# A Nanobody on the Strand Face of a PPC Domain: A Case Study in Side-Chain Choice

The surface at issue is a mixed one. Neighboring β-strands present charged and polar side chains beside a nonpolar patch, a helix offers a phenylalanine next to a glutamate, and loops add a lysine and another glutamate at the margins. It belongs to a PPC domain-containing protein from the Parcubacteria group, and the binder covering it is a nanobody, a single antibody domain that makes contact through three loops (CDR1, CDR2 and CDR3) and part of its framework. All structures and rankings here are computer predictions of the complex, judged at the interface, and none is a laboratory measurement.

Target sequence: MQVIASHGNQFVFNLARGEELFETLLSWCKENNIAGATLTGLGAADELELAYYHLPTQTYERHQINEEVEILSLNGNLGTLKGEKMLHIHGVFGKRDLSTFGGHLFRLRVSGACEIHLTVLPAPLNRSFDEKTGLNLLCRM

Starting nanobody: QVQLVETGGGLVQPGGSLRLSCTASGFTFSVFDMTWYRQAPGKQRELVAVINARGTSTNYTDSVRGRFTISRDNTKNMVYLQMNSLKPEDTAVYYCNVPEIFSWGQGTQVTVSS

Numbering runs sequentially along each chain. In the starting design, CDR1 lies near target Leu81, Lys82 and Glu84. CDR2 follows the strand from Thr57 to Arg62 and reaches Phe129 and Glu131, where binder Arg54 forms a salt bridge with Glu131. CDR3 covers Met86 and Phe106 and extends to Phe22 and Glu23 on the helix. Framework residues Tyr37, Gln44, Arg45 and Leu47 hold the edge around Glu49, Arg62, Gln64 and Asn66. This is the first working design.

## The helix contact and the CDR1 edge

One variant carries Ser57 to Pro in CDR2 and Phe102 to Asn in CDR3. Ser57 touches target Thr57 and Thr59, while Phe102 lies against target Phe22 and Glu23. The variant ranks worse, and the working design is unchanged. Pro57 has no steady contact with the target, and Asn102 keeps only Phe22. A small polar side chain is probably a poorer partner for Phe22 than an aromatic ring, though the two substitutions cannot be separated.

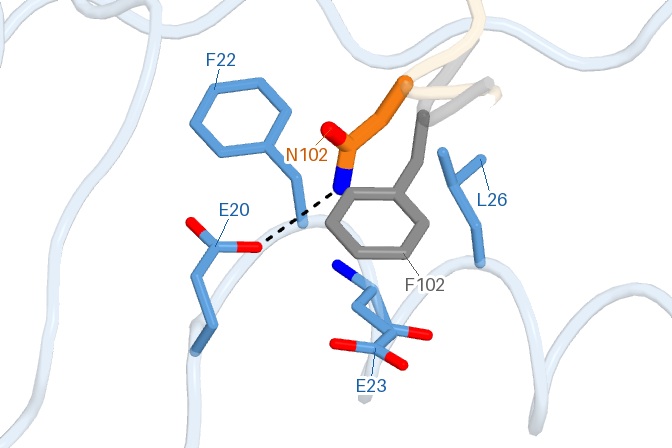
Binder Phe102 to Asn beside target Glu20, Phe22, Glu23 and Leu26, with the old side chain gray, the new one orange and target residues blue. Each close-up shows one of several predicted models, with close polar atoms joined by dashes; some don't hold up in repeat predictions, and the text doesn't count them.

In CDR1, the next variant combines Gly26 to Glu with Phe32 to Trp. Gly26 only grazes target Glu84, and Phe32 rests on target Leu81. This variant ranks better and becomes the working design. Trp32 keeps Leu81 and adds Met86, whereas Glu26 makes no more of Glu84 than glycine did. The larger aromatic surface over nonpolar residues may be what helps, but Glu26 was never tested apart from it.

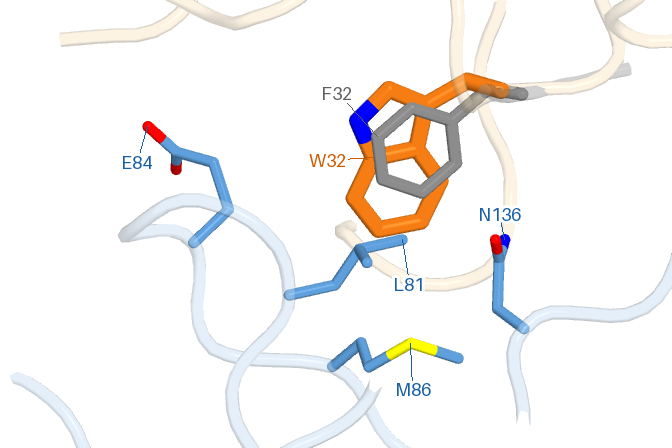
Binder Phe32 to Trp, shown with target Leu81, Glu84, Met86 and Asn136.

## CDR3 over Met86 and Phe106

Ala53 to His in CDR2 is now paired with Glu100 to Val in CDR3. Ala53 touches target Phe129. Glu100 lies over target Met86 and Phe106, and its backbone pairs with that of Leu87. The variant ranks far worse, leaving the working design as it was. The prediction does not place either new side chain reliably, so there are no contacts from which to draw a cause.

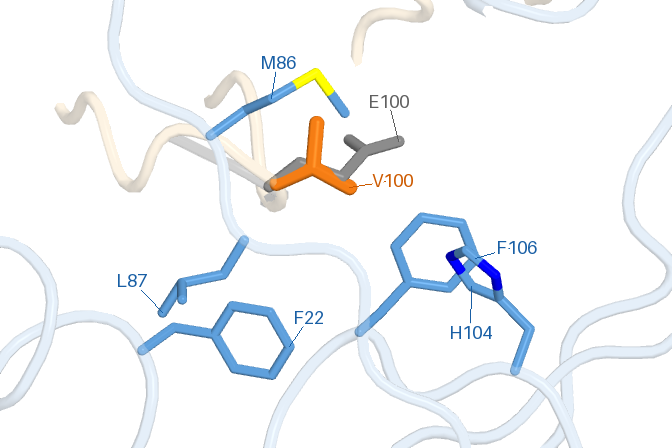
Binder Glu100 to Val, shown with target Phe22, Met86, Leu87, His104 and Phe106.

Three substitutions come together in the following variant: Ser57 to Pro, Glu100 to Ala and Phe102 to Asn. In the working design, Ser57 touches target Thr57, Glu100 holds the contacts just described, and Phe102 meets target Glu20, Phe22 and Glu23. The variant underperforms by a wide margin in silico and is not carried forward. Its modelled placement is again too uncertain to read. The proline and asparagine also ranked worse without the alanine, but in an earlier background, so the share due to Ala100 remains open.

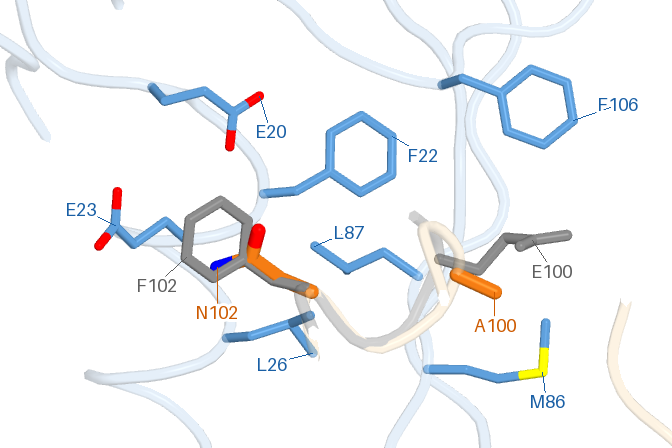
Binder Glu100 to Ala and Phe102 to Asn, shown with target Glu20, Phe22, Glu23, Leu26, Met86, Leu87 and Phe106.

Glu100 to Leu and Ile101 to Trp change two neighbors in CDR3. Glu100 has the same role as before, and Ile101 touches target Met86. The result ranks far worse, and the working design stands. No trustworthy position emerges for either residue. Leucine might seem a natural partner for Met86 and Phe106, yet nothing visible explains why the exchange fares so badly.

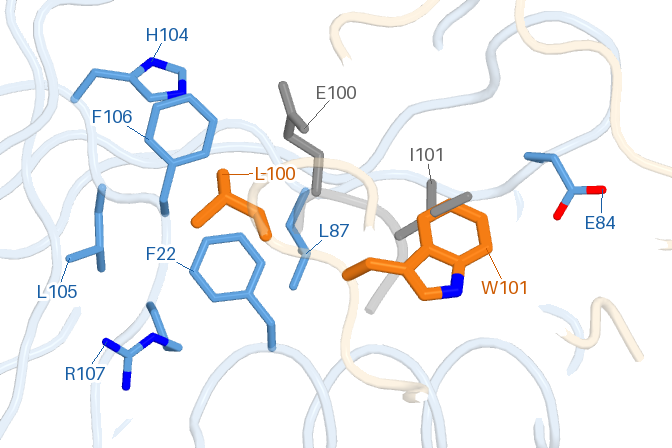
Binder Glu100 to Leu and Ile101 to Trp, laid onto the earlier design's pose, with target Phe22, Glu84, Leu87, His104, Leu105, Phe106 and Arg107.

## The two ends of the footprint

The next variant joins Val31 to Leu in CDR1 with Phe102 to Leu in CDR3. Val31 touches target Leu81 and Phe129, and its backbone hydrogen-bonds to Asn136. Phe102 still covers Glu20, Phe22 and Glu23. The variant ranks worse, so neither leucine is kept. Leu31 shifts toward Lys82, losing both Phe129 and the bond to Asn136, and Leu102 retains only a faint contact with Leu26. Losing the aromatic ring beside Phe22 is a plausible part of the cost, with position 31 possibly contributing.

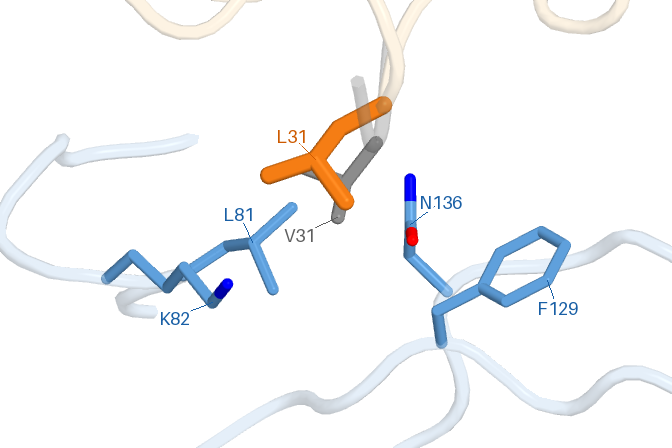
Binder Val31 to Leu, shown with target Leu81, Lys82, Phe129 and Asn136.

Thr28 to Ser in CDR1 accompanies Phe102 to Tyr in CDR3. Thr28 touches target Lys82, and Phe102 sits against the helix as before. The pair outperforms the working design in silico and replaces it. Ser28 has no steady contact, but Tyr102 keeps all three of its predecessor's neighbors and adds a hydrogen bond to Glu23. A ring that also carries a polar group suits a phenylalanine flanked by glutamates, which may explain the gain.

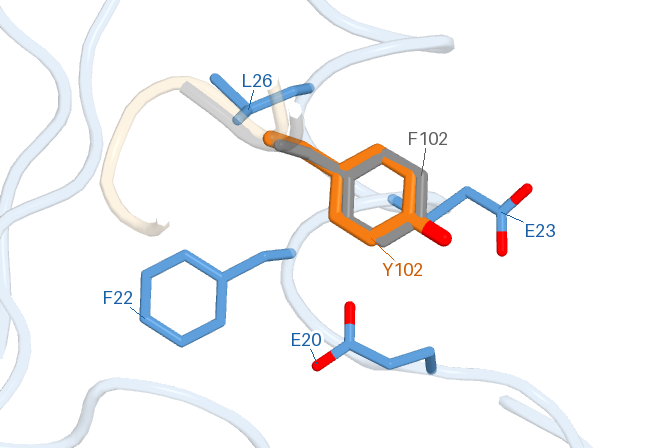
Binder Phe102 to Tyr, shown with target Glu20, Phe22, Glu23 and Leu26.

## CDR2 along the strand from Thr57 to Arg62

Here Ser28 to Thr, Val50 to Tyr and Ser57 to Gly are combined. Ser28 has no steady partner, Val50 only brushes target Arg62, and Ser57 lightly meets Thr57 and Thr59. The variant ranks better and becomes the working design. Thr28 touches Lys82 again. Tyr50 covers Thr59, Tyr60 and Arg62 and hydrogen-bonds to the backbone of Tyr60, while Gly57 is as lightly engaged as serine was. The larger, aromatic Tyr50 brings the most new contact and is a likely contributor, though the three substitutions are not separated.

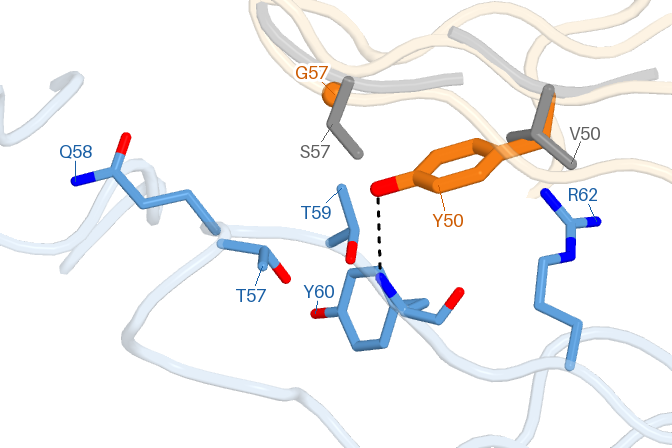
Binder Val50 to Tyr and Ser57 to Gly, shown with target Thr57, Gln58, Thr59, Tyr60 and Arg62.

Tyr50 to Arg in CDR2 now appears with Pro99 to Leu in CDR3. Tyr50 has the contacts just gained, and Pro99 touches target Phe106. This variant ranks far worse and is set aside. Arg50 still reaches Tyr60 and Arg62 but loses the hydrogen bond, and it places a positive charge close to another. That repulsion is a reasonable suspect. Leu99 keeps Phe106 and adds Arg107, so its contacts reveal no obvious fault.

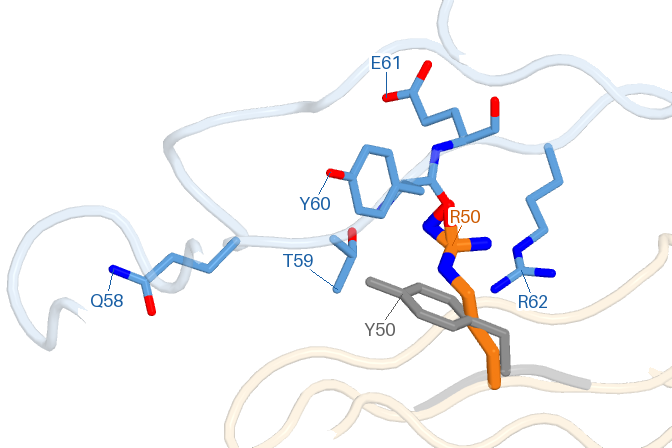
Binder Tyr50 to Arg, shown with target Gln58, Thr59, Tyr60, Glu61 and Arg62.

Val31 to Met and Asn52 to His alter CDR1 and CDR2 together. Val31 touches Leu81 and Phe129, with its backbone bonded to Asn136, and the Asn52 side chain hydrogen-bonds to the backbone of Gln58. The variant ranks far worse, and the working design remains. Met31 keeps the Asn136 bond but trades Phe129 for Lys82. His52 touches Gln58, Phe129 and Gly134 and bonds to the backbone of Gly134 instead. These contacts are numerous enough that they do not account for so large a drop.

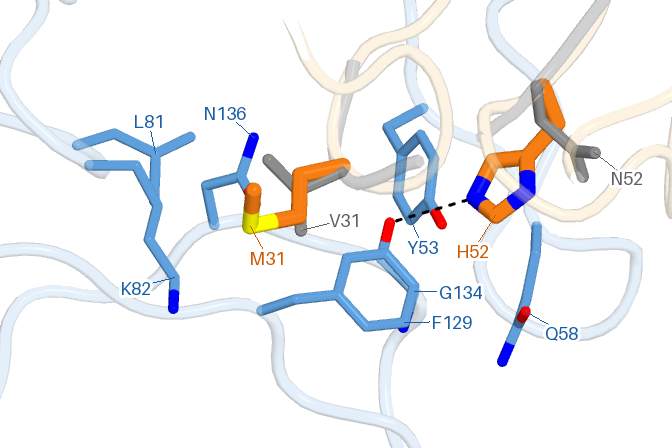
Binder Val31 to Met and Asn52 to His, shown with target Tyr53, Gln58, Leu81, Lys82, Phe129, Gly134 and Asn136.

## Between Tyr60 and the helix

In the next variant, Thr58 to Tyr in CDR2 joins Glu100 to Phe in CDR3. Thr58 scarcely meets target Thr59, and Glu100 covers Met86 and Phe106 with its backbone paired to Leu87. The variant ranks worse and is not adopted. Tyr58 gains nothing over threonine. Phe100 preserves the backbone pairing and adds Tyr60 and His104, but Tyr50 loses its hydrogen bond to the backbone of Tyr60. More contact at position 100 does not bring a better ranking, and the contacts alone do not say why.

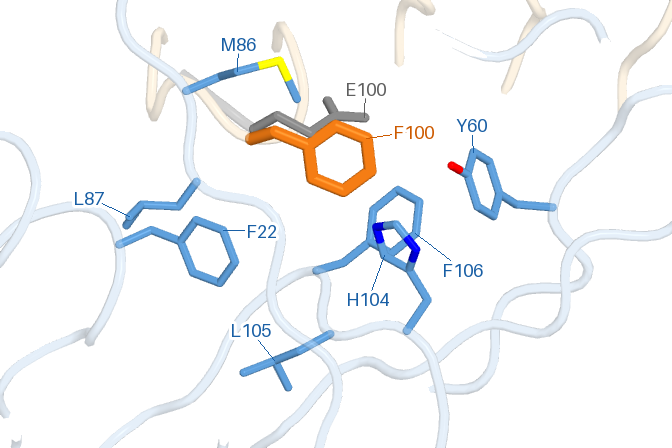
Binder Glu100 to Phe, shown with target Phe22, Tyr60, Met86, Leu87, His104, Leu105 and Phe106.

Tyr50 to Val is then combined with Tyr102 to Gly. Tyr50 covers Thr59, Tyr60 and Arg62, and Tyr102 meets Glu20, Phe22 and Glu23 with a hydrogen bond to the last. The variant underperforms in silico, so both tyrosines stay. Val50 reaches only Arg62, and Gly102 leaves just a trace of contact with Glu23 and Leu26, although binder Trp104 picks up a hydrogen bond to Glu23. The loss of two aromatic side chains probably outweighs that one replacement.

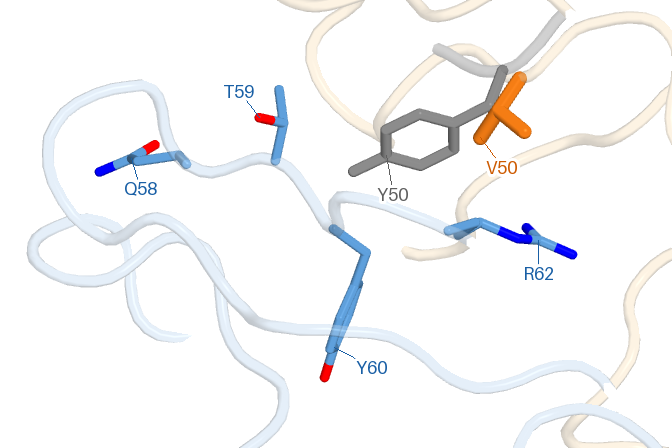
Binder Tyr50 to Val, shown with target Gln58, Thr59, Tyr60 and Arg62.

Another variant has Tyr50 to Arg with Ile101 to Phe. Tyr50 plays the part described above, and Ile101 touches Met86. It ranks far worse, and the working design persists. Arg50 keeps the same three neighbors but not the hydrogen bond, and again faces the like charge of Arg62. Phe101 leaves Met86 for Glu84. Charge repulsion at position 50 is once more a fair inference, with a possible cost from Phe101.

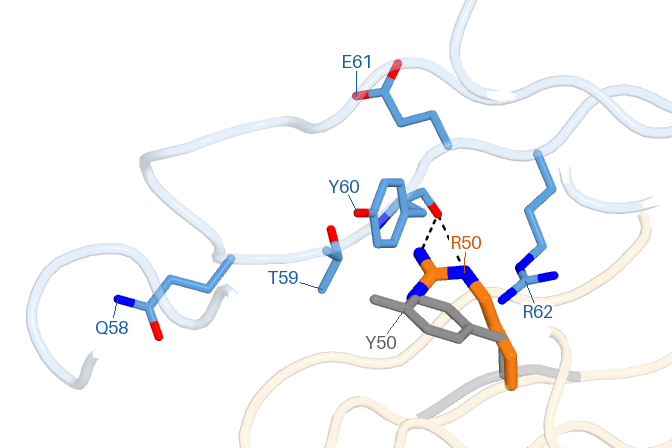
Binder Tyr50 to Arg, shown with target Gln58, Thr59, Tyr60, Glu61 and Arg62.

Two acidic residues enter together as Thr28 to Asp and Tyr50 to Asp. Thr28 touches Lys82, and Tyr50 spans Thr59 to Arg62. The variant ranks level with the working design, which is therefore retained. Asp28 forms a salt bridge with Lys82, while Asp50 hardly meets Tyr60 or Arg62. The new charge pair may offset the lost aromatic contact, but the combination cannot settle it.

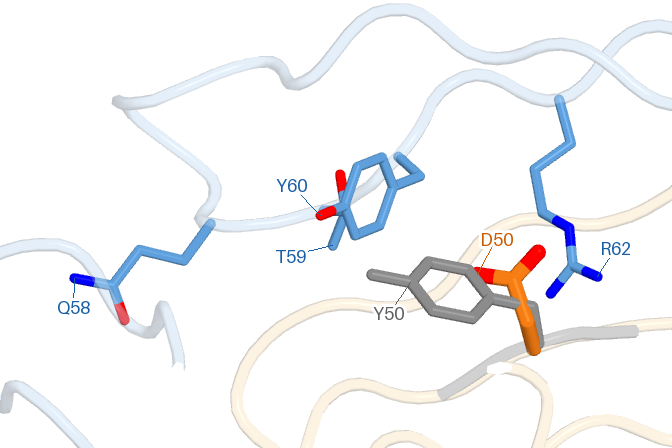
Binder Tyr50 to Asp, shown with target Gln58, Thr59, Tyr60 and Arg62.

The following variant returns three positions to their starting residues: Trp32 to Phe, Tyr50 to Val and Tyr102 to Phe. Trp32 touches Leu81, Glu84 and Met86, and the two tyrosines act as before. It ranks worse and is not carried forward. Phe32 loses Met86, Val50 keeps only Arg62, and Phe102 gives up Glu20 and the hydrogen bond to Glu23. Reduced aromatic and polar contact is the likely reason, shared among the three in unknown proportion.

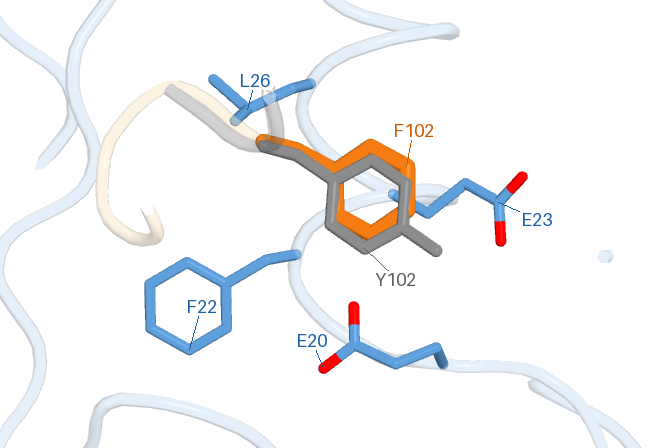
Binder Tyr102 to Phe, shown with target Glu20, Phe22, Glu23 and Leu26.

## Where CDR1 meets CDR2

Asp33 to Leu in CDR1 is paired with Tyr50 to Trp in CDR2. Asp33 only skims target Tyr60, and Tyr50 has its familiar contacts on the strand. The variant ranks better and becomes the working design. Leu33 touches both Tyr60 and Phe106, and Trp50 keeps Arg62 and the hydrogen bond to the backbone of Tyr60. There are losses too: Glu100 no longer pairs with Leu87, and Tyr102 drops its bond to Glu23. A nonpolar residue near two aromatic ones plausibly helps, but Trp50 may share the credit.

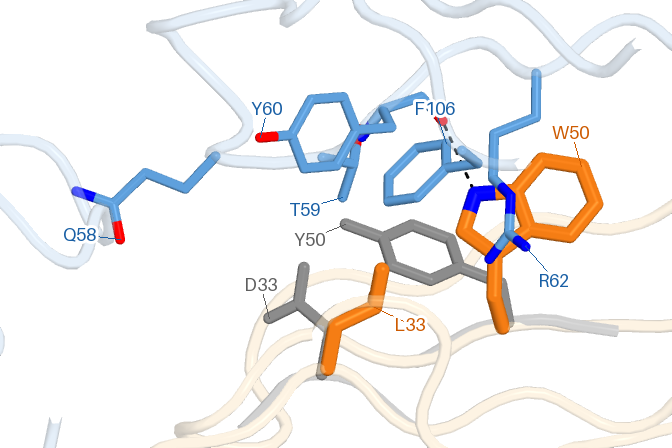
Binder Tyr50 to Trp and Asp33 to Leu, shown with target Gln58, Thr59, Tyr60, Arg62 and Phe106.

Thr35 to Gln in CDR1 occurs alongside Gly57 to Gln in CDR2. Thr35 touches and hydrogen-bonds to target Arg62, while Gly57 lies lightly near Thr57 and Thr59. The variant ranks far worse, and the working design is kept. Neither glutamine has a dependable modelled position. Both are larger than the residues they replace and may fit poorly, but the prediction cannot show which one matters.

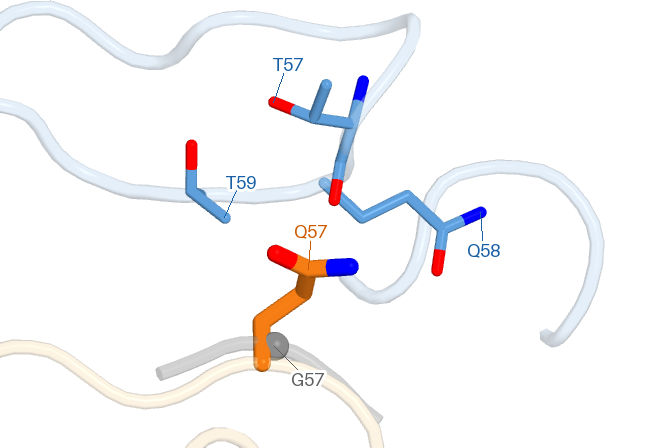
Binder Gly57 to Gln, shown with target Thr57, Gln58 and Thr59.

## What this target wants from a binder

The best design overall is the one completed by Asp33 to Leu and Tyr50 to Trp. It ranks far better than the starting nanobody, from which it differs by Glu26, Trp32, Leu33, Trp50, Gly57 and Tyr102.

Final design: QVQLVETGGGLVQPGGSLRLSCTASEFTFSVWLMTWYRQAPGKQRELVAWINARGTGTNYTDSVRGRFTISRDNTKNMVYLQMNSLKPEDTAVYYCNVPEIYSWGQGTQVTVSS

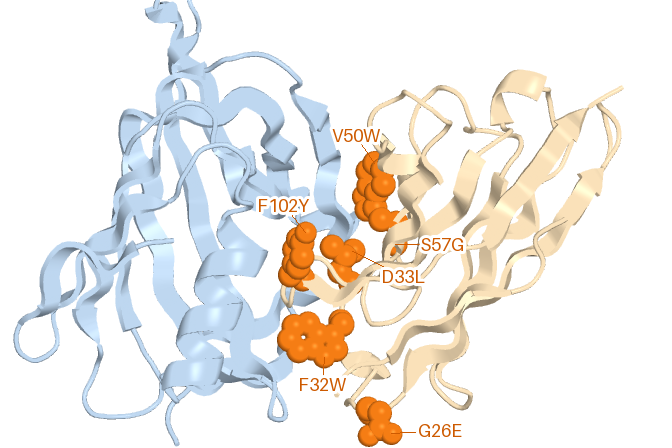
The whole final complex, with the target pale blue, the binder pale orange and the side chains that differ from the start shown as orange spheres.

The predictions favor aromatic side chains at three binder positions. At 102, facing target Phe22 and its glutamates, tyrosine is preferred, and asparagine, leucine, glycine and phenylalanine all appear in variants that rank worse. At 50, along Tyr60 and Arg62, tyrosine and then tryptophan accompany gains. Arginine is best avoided beside Arg62, valine looks weaker, and aspartate appears only in a tie. At 32, tryptophan over Leu81 and Met86 is favored over phenylalanine. Leucine at 33, near Tyr60 and Phe106, also looks useful.

Elsewhere the predictions favor restraint. Glu100 is worth keeping, since valine, alanine, leucine and phenylalanine all come with losses, though the reason is unclear. Val31 is preferred to leucine or methionine, both of which lose Phe129. Glycine suits position 57 better than proline or glutamine appears to, while position 28 tolerates threonine, serine and, near Lys82, aspartate. Nearly every lesson rests on substitutions made together, so each is a lead for testing one change at a time.